User: What surface does this nanobody cover on its target, beta-D-galactosidase Rv1717 from Actinomycetes?

Target: MKLTRASQAPRYVAPAHHEVSTMRLQGREAGRTERFWVGLSVYRPGGTAEPAPTREETVYVVLDGELVVTVDGAETVLGWLDSVHLAKGELRSIHNRTDRQALLLVTVAHPVAEVA

Starting binder: EVQLLESGGGEVQPGGSLRLSCAASGFEVRDNYMSWYRQAPGKQREWVSTISYDGQIYYAESVKGRFTISRDNAKNTLYLQMSSLRAEDTAVYYCAKWNRGARPSSSSSRSSYYWGQGTLVTVKP

In silico complex, binder last:
């Protein structure tokens, strides 16, 4: 068992994110994990993630506030405890279109040696 | 006013080639995320390719090695060169610009993308 206190979670840099604070809760900078890492993204009002293909299989869960996740040009509004799954290589962008912050739990698979 | 006008669609035999163009106005292609999407009859719209403002290029797995996205910043135009076309590539192809600046209190109808009207590509059986 390895504990990470949220107040001590290491921050990391997420390229092409604007008005978003990102931290590792488990995996990567927060210690070794075998299958996936878990992060928290705090989206300030108007915060965005620019379009990019997911590097690995990804799950988003909104813990507070509201975020718009766009995949294949289709918008999905996520509220409290809503979640989406993205396969590797799906082009996504994220907007906080509200005037309050939003919290996004991010779970991302580790790379595997062979990709289909 | 953002405008996107696609052209270059048509009928083609399997294994053939087409080049799509997207004339942009109201913004600079060089400064934006520009994408191609397609929608086959009865299917959801799907992503095809993206070129970012810093020149990074991405392709959907289904088109890698067959399609090439490019831009001409002097002409403010986005291109999609399609080759080795298959029946499954039959769709309406859309040019899209990512909308970076969604405001919290602005129109609730503001989309994440600006869309062209599309151009039809038909690959014969």
């Amino acid at each position: 068992m390895k504990l990470t206190r949220a107040s001590q979670a290491p921050r990391y840099v997420a390229p092409a994110h604007h008005e978003v604070s990102t931290m590792r809760l488990q995996g990567r900078e927060a210690g070794r994990t075998e299958r996936f890492w878990v992060g928290l993204s705090v989206y300030r009002p108007g915060g965005t993630a620019e379009p990019a293909p997911t590097r690995e299989e990804t799950v988003y869960v909104v813990l507070d506030g509201e975020l718009v996740v766009t995949v294949d040009g289709a918008e999905t509004v996520l509220g409290w405890l809503d979640s989406v799954h993205l396969a590797k290589g799906e082009l996504r962008s994220i907007h906080n279109r509200t005037d309050r912050q939003a919290l996004l739990l991010v779970t991302v698979a580790h790379p595997v040696a062979e990709v289909a | 006013e953002v405008q996107l006008l696609e052209s270059g669609g048509g009928e083609v035999q399997p294994g053939g080639s087409l080049r799509l163009s997207c004339a942009a106005s109201g913004f600079e292609v060089r400064d934006n995320y520009m994408s191609w999407y397609r929608q086959a009859p009865g299917k959801q719209r799907e992503w095809v390719s993206t070129i970012s403002y810093d020149g990074q290029i991405y392709y959907a797995e289904s088109v890698k090695g067959r399609f090439t996205i490019s831009r001409d910043n002097a002409k403010n135009t986005l291109y999609l060169q399609m080759s080795s076309l298959r029946a499954e590539d039959t769709a309406v192809y859309y040019c899209a610009k990512w909308n970076r600046g969604a405001r919290p209190s602005s129109s609730s109808s503001r989309s994440s993308y600006y869309w062209g009207q599309g151009t039809l590509v038909t690959v014969k059986p």

Advisor: It covers a patch of strands and loops, including target Thr48 to Pro53, Thr70 to Glu75 and Leu91 to Asp99. Numbering is sequential along each chain and follows no antibody scheme. All structures and binding outcomes here are computational estimates, not measurements.

User: Is A102T, in CDR3, tolerated without loss of affinity?

Advisor: No, predicted affinity drops. Binder Ala102 rests against target Arg97. The mutant has no reliable modelled pose, so it is only an inference that threonine's branched side chain fits less well than a methyl group.

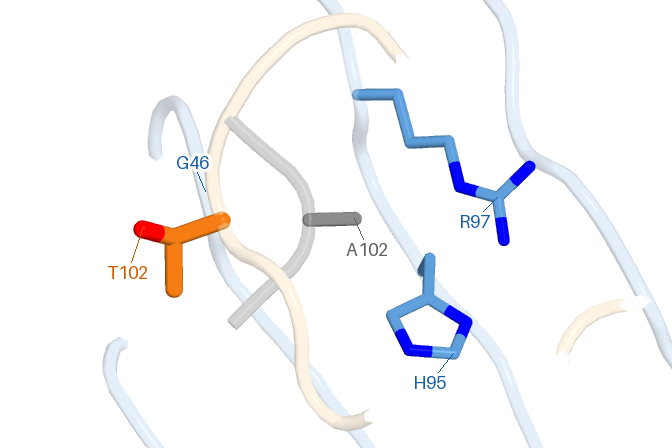
A102T, with the old side chain gray, the new one orange, and target Gly46, His95 and Arg97 blue. Only one of the repeated predictions is pictured each time, with dashes for its possible hydrogen bonds; the discussion ignores those that don't recur across predictions.

User: What does Y113I, also in CDR3, do to binding?

Advisor: It greatly weakens predicted binding. Binder Tyr113 lies against Thr70 on a target strand. Isoleucine may be a poor replacement for that flat ring, but the mutant's placement is too uncertain to tell.

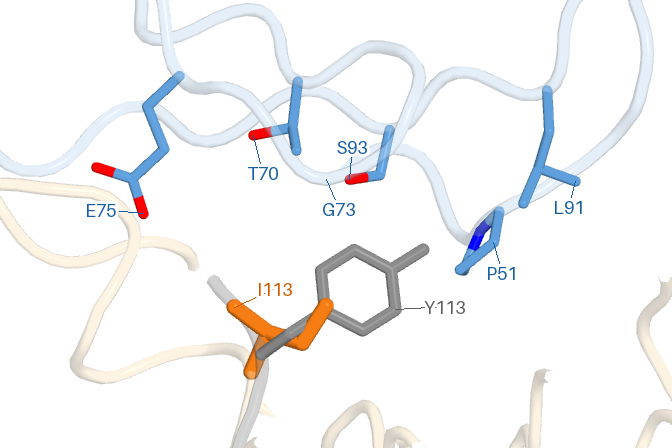
Y113I overlaid on the earlier pose, near target Thr70, Gly73 and Glu75.

User: Is this binder improved by W98Y in CDR3?

Advisor: It appears not; computed binding is far worse. Binder Trp98 contacts target Thr48, Ala49, Glu50, Pro51, Ser93 and His95, and hydrogen-bonds to Ser93. No dependable pose emerges with tyrosine, whose smaller ring probably cannot span that patch.

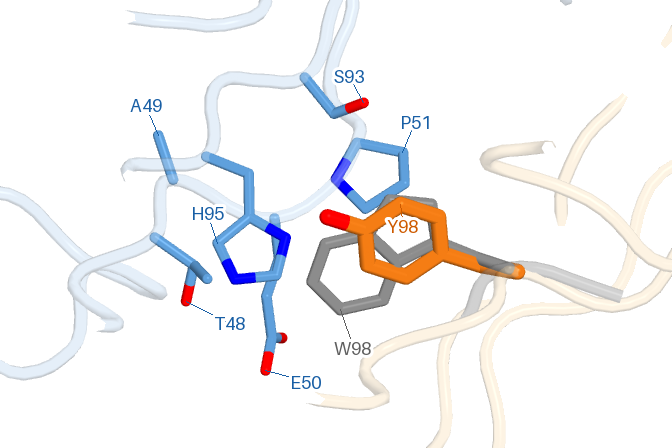
W98Y among target Thr48, Glu50, Pro51, Ser93 and His95.

User: Is the S112K mutant worth synthesizing if my goal is tighter binding?

Advisor: No, it is expected to bind far worse. Ser112 in CDR3 hydrogen-bonds to target Thr70, Glu75, His95 and Arg97. Lysine could in principle pair with Glu75, but is presumably too long for this snug polar site. Its own contacts cannot be assigned.

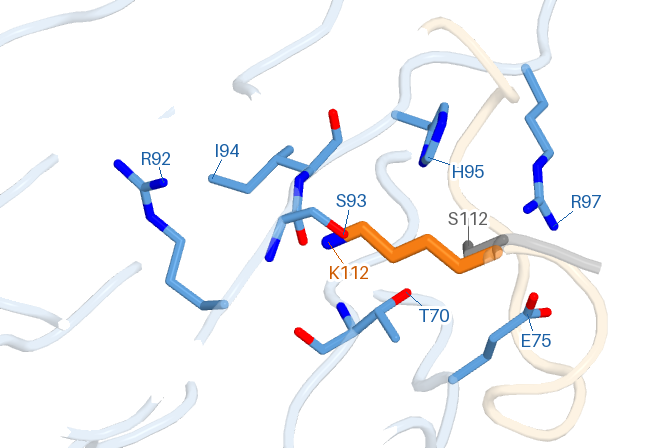
S112K overlaid on the earlier pose, with target Thr70, Glu75, His95 and Arg97.

User: Characterise the effect of W98A on binding to the target.

Advisor: Strongly unfavourable in the prediction. Alanine removes the binder's indole ring, which supplies both broad packing and the hydrogen bond to target Ser93. That loss is the likely cause, although the mutant's pose is unresolved.

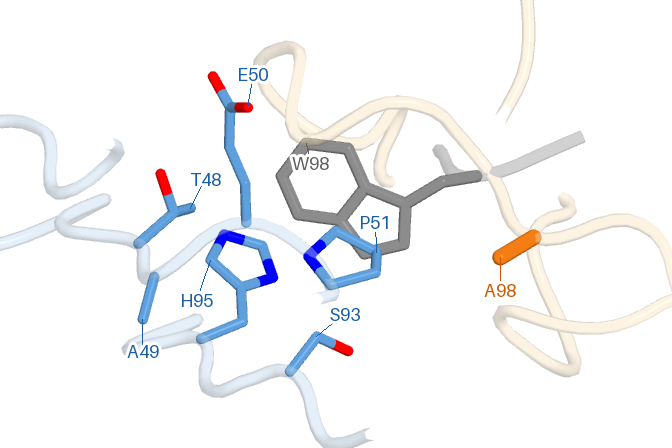
W98A beside target Glu50, Pro51, Ser93 and His95.

User: Evaluate A102S: better binder, worse binder, or equivalent?

Advisor: A worse binder, as modelled, with no trustworthy pose. Serine is unbranched, so branching cannot explain both this result and threonine's. Each adds a hydroxyl, suggesting that the contact with target Arg97 suits a small nonpolar group.

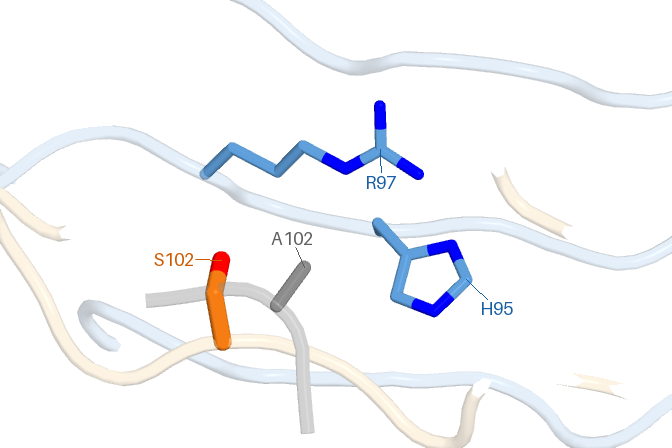
A102S next to target His95 and Arg97.

User: Does the binder tolerate N99Q without losing affinity?

Advisor: No, a large loss is predicted. Asn99 in CDR3 hydrogen-bonds through its backbone to target His95. Glutamine has the same backbone and the mutant cannot be placed reliably, so the contacts leave this result unexplained.

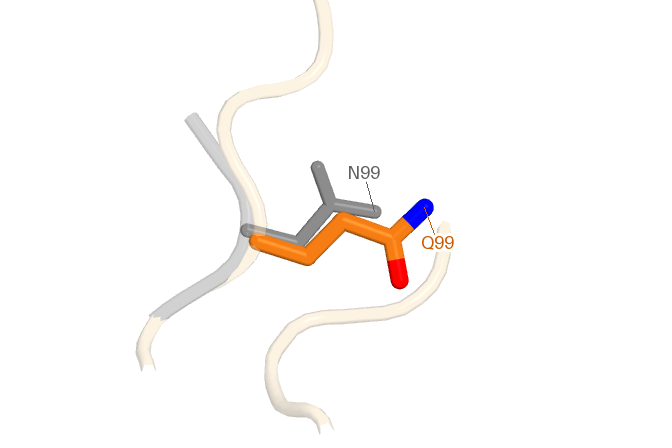
N99Q overlaid on the earlier pose, with no target residue close enough to draw.

User: What does S111T do to binding?

Advisor: Nothing notable; predicted binding holds about steady. Ser111 in CDR3 hydrogen-bonds to target Glu75, whereas threonine bonds through its backbone to target Arg97. Binder Ala102 and Pro104 also stop packing against Arg97. The changes seem to balance, and the starting design remains the incumbent.

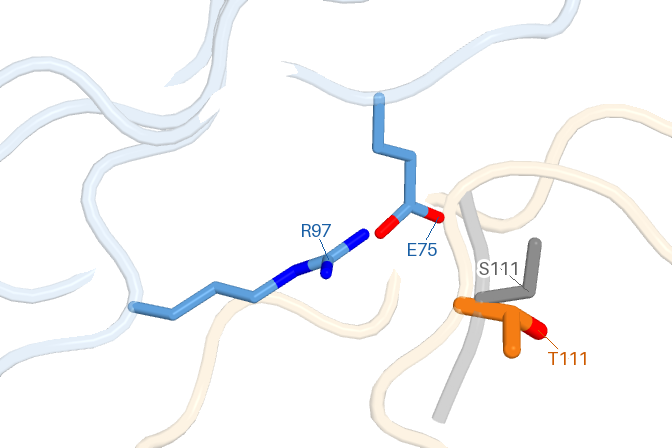
S111T with target Glu75 and Arg97.

User: Is the binder improved by W98R?

Advisor: It appears not; modelled binding worsens sharply. Arginine might complement target Glu50, but no convincing pose supports that. A flexible, charged chain probably cannot reproduce tryptophan's broad contact across target Pro51, Ser93 and His95.

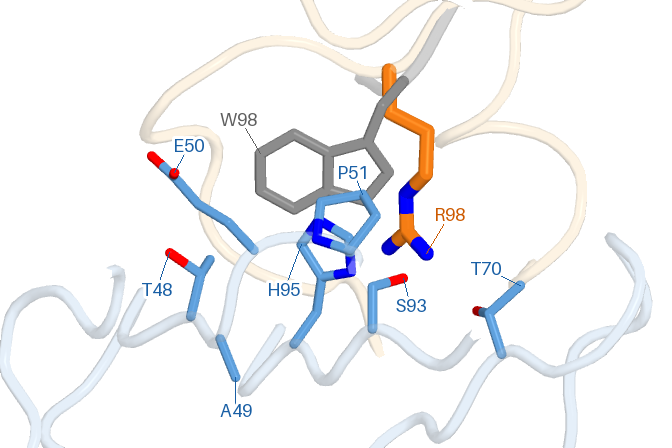
W98R overlaid on the earlier pose, among target Glu50, Pro51, Ser93 and His95.

User: Is P104H, in CDR3, worth making for tighter binding?

Advisor: Likely yes, as predicted binding improves. Binder Pro104 sits against the target loop of Arg97, Thr98 and Asp99. Histidine still touches Arg97, forms a backbone-to-backbone hydrogen bond with it, and also bonds to target Glu66. Proline lacks a backbone NH and restricts the chain, so replacing it may let the loops pair more closely.

Binder Arg103 gains contacts with target Gly46 and the Arg97 backbone, and binder Tyr53 settles against target Glu50, though binder Ala102 leaves Arg97. This mutant becomes the incumbent.

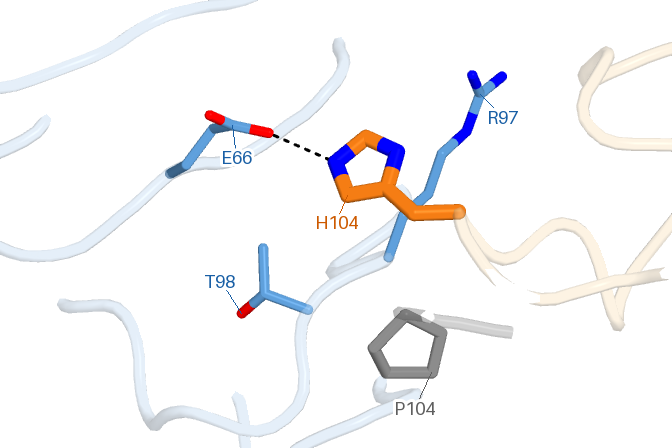
P104H with the old binder overlaid on the new pose, near target Glu66, Arg97 and Thr98.

User: Characterise the effect of Y58W, in CDR2.

Advisor: Favourable: computed binding improves. Binder Tyr58 packs against target Pro53, while tryptophan reaches both Pro53 and Ala52. The larger ring plausibly buries more of this nonpolar strand surface. Y58W joins P104H in the incumbent.

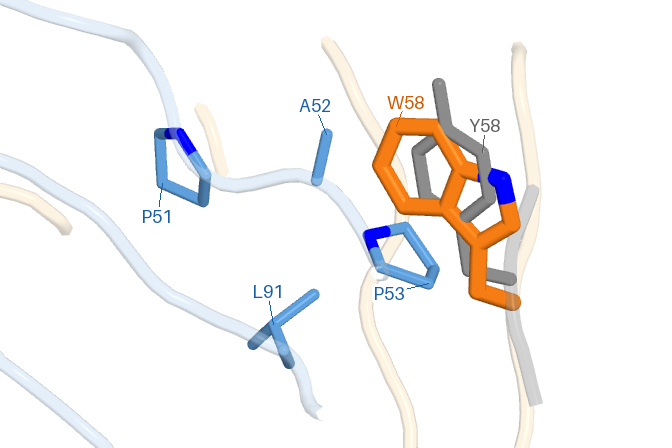
Y58W beside target Pro51, Ala52, Pro53 and Leu91.

User: Evaluate H104D: better, worse, or equivalent?

Advisor: A far better binder, by prediction. Aspartate keeps histidine's packing and backbone hydrogen bond with target Arg97 and adds a salt bridge to it, while binder Ala102 regains its Arg97 contact.

There are costs: the hydrogen bond to target Glu66 gives way to a close approach of like charges, binder Arg100 leaves target His18, and binder Ser112 loses its bond to Arg97. The salt bridge apparently outweighs these. The incumbent now carries Asp104 and Trp58.

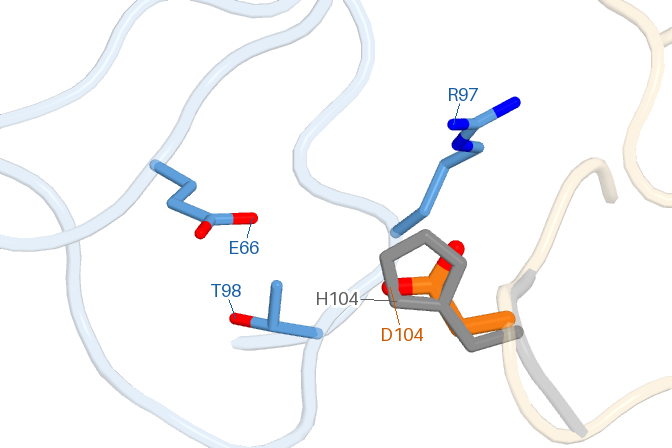
H104D with target Glu66, Arg97 and Thr98.

User: Is W98Y tolerated in this incumbent?

Advisor: No, predicted affinity again falls steeply. Tyrosine still touches target Glu50, Pro51 and Ser93, but loses Thr48, Ala49, His95 and the Ser93 hydrogen bond. A bond gained between binder Ser112 and target Glu75 does not compensate, which supports the idea that this patch needs the whole indole.

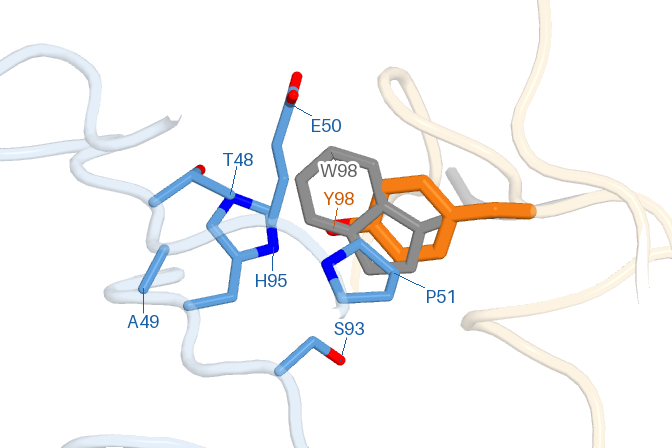
W98Y with target Thr48, Ala49, Glu50, Pro51, Ser93 and His95.

User: What does D104P do to binding?

Advisor: It weakens modelled binding. The restored proline lies against target Arg97 and Thr98 without aspartate's salt bridge or backbone hydrogen bond. Binder Ala102 loses its Arg97 contact, and binder Arg103 its bond to that backbone. Binder Ser112 gains bonds to target Glu75 and Arg97, but the loop pairing seems to matter more. Asp104 stays.

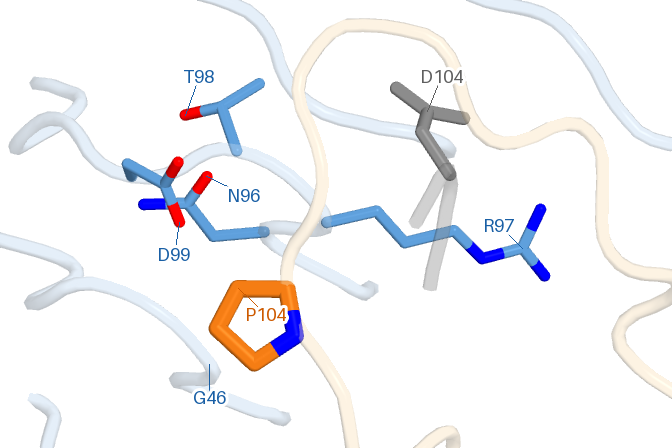
D104P with the old binder overlaid on the new pose, near target Arg97, Thr98 and Asp99.

User: Is the incumbent improved by A102L?

Advisor: It appears not; binding is predicted to be much worse. Binder Ala102 now nestles against target His95 and Arg97, whereas leucine only grazes Arg97. Binder Arg103 loses its hydrogen bonds to the target backbone at Arg97 and Thr98, and binder Trp98 leaves target Thr48. Despite gains at binder Ser112 and Tyr113, the extra bulk probably pushes this part of CDR3 out of place.

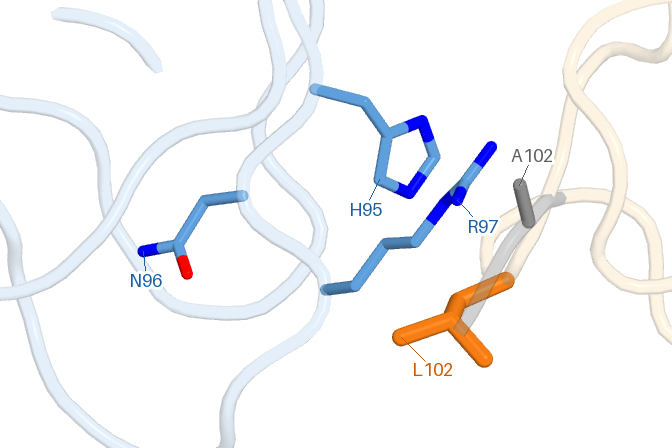
A102L next to target His95, Asn96 and Arg97.

User: Is R100T, in CDR3, worth synthesizing for tighter binding?

Advisor: No, expected binding is far weaker. Binder Arg100 packs against target Glu50 and forms a salt bridge with it, while the short, neutral threonine makes no persistent contact. Binder Asn99, Ala102 and Arg103 also lose contacts with target His95, Arg97 and Gly46, respectively, although binder Ser112 gains hydrogen bonds. The arginine may therefore help anchor its neighbours.

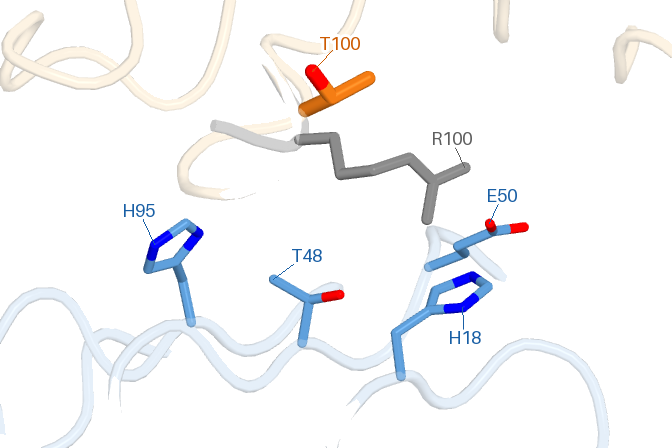
R100T among target His18, Thr48, Glu50 and His95.

User: Which design ranks best overall, and what does this target want from a binder?

Advisor: The best carries the substitutions Y58W and P104D. It has a confidently modelled interface and is predicted to bind far better than the start.

Final binder: EVQLLESGGGEVQPGGSLRLSCAASGFEVRDNYMSWYRQAPGKQREWVSTISYDGQIWYAESVKGRFTISRDNAKNTLYLQMSSLRAEDTAVYYCAKWNRGARDSSSSSRSSYYWGQGTLVTVKP

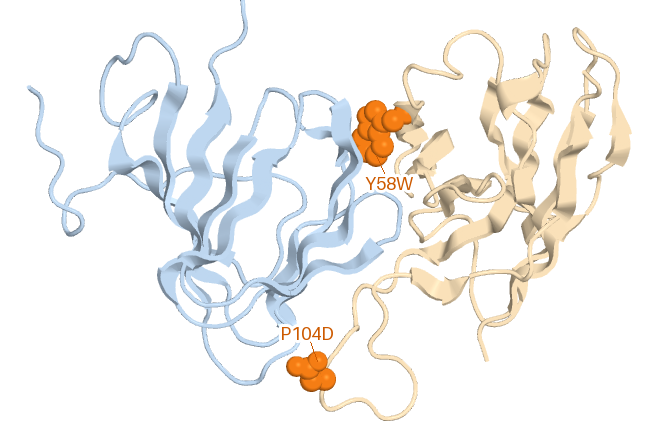
The final complex, with the target pale blue, the binder pale orange, and the Y58W and P104D side chains as orange spheres.

The predictions favour an interface carried largely by CDR3. At binder position 98 they favour tryptophan, spanning the target from Thr48 and Pro51 across to Ser93 and His95. They also favour complementary charges, with binder Arg100 facing target Glu50 and binder Asp104 pairing with target Arg97 through both side chain and backbone.

Close-fitting binder positions do best with small residues: nonpolar alanine at 102 and hydrogen-bonding serine at 112. Aromatic rings suit the strand surfaces, with binder Trp58 over target Ala52 and Pro53, and binder Tyr113 against target Thr70. Binder Asn99 is preferred to glutamine for reasons that remain unclear.

In the binder, the predictions argue against replacing the indole at 98, removing the long positive side chain at 100, adding bulk or a hydroxyl at 102, and placing proline at 104, lysine at 112 or isoleucine at 113.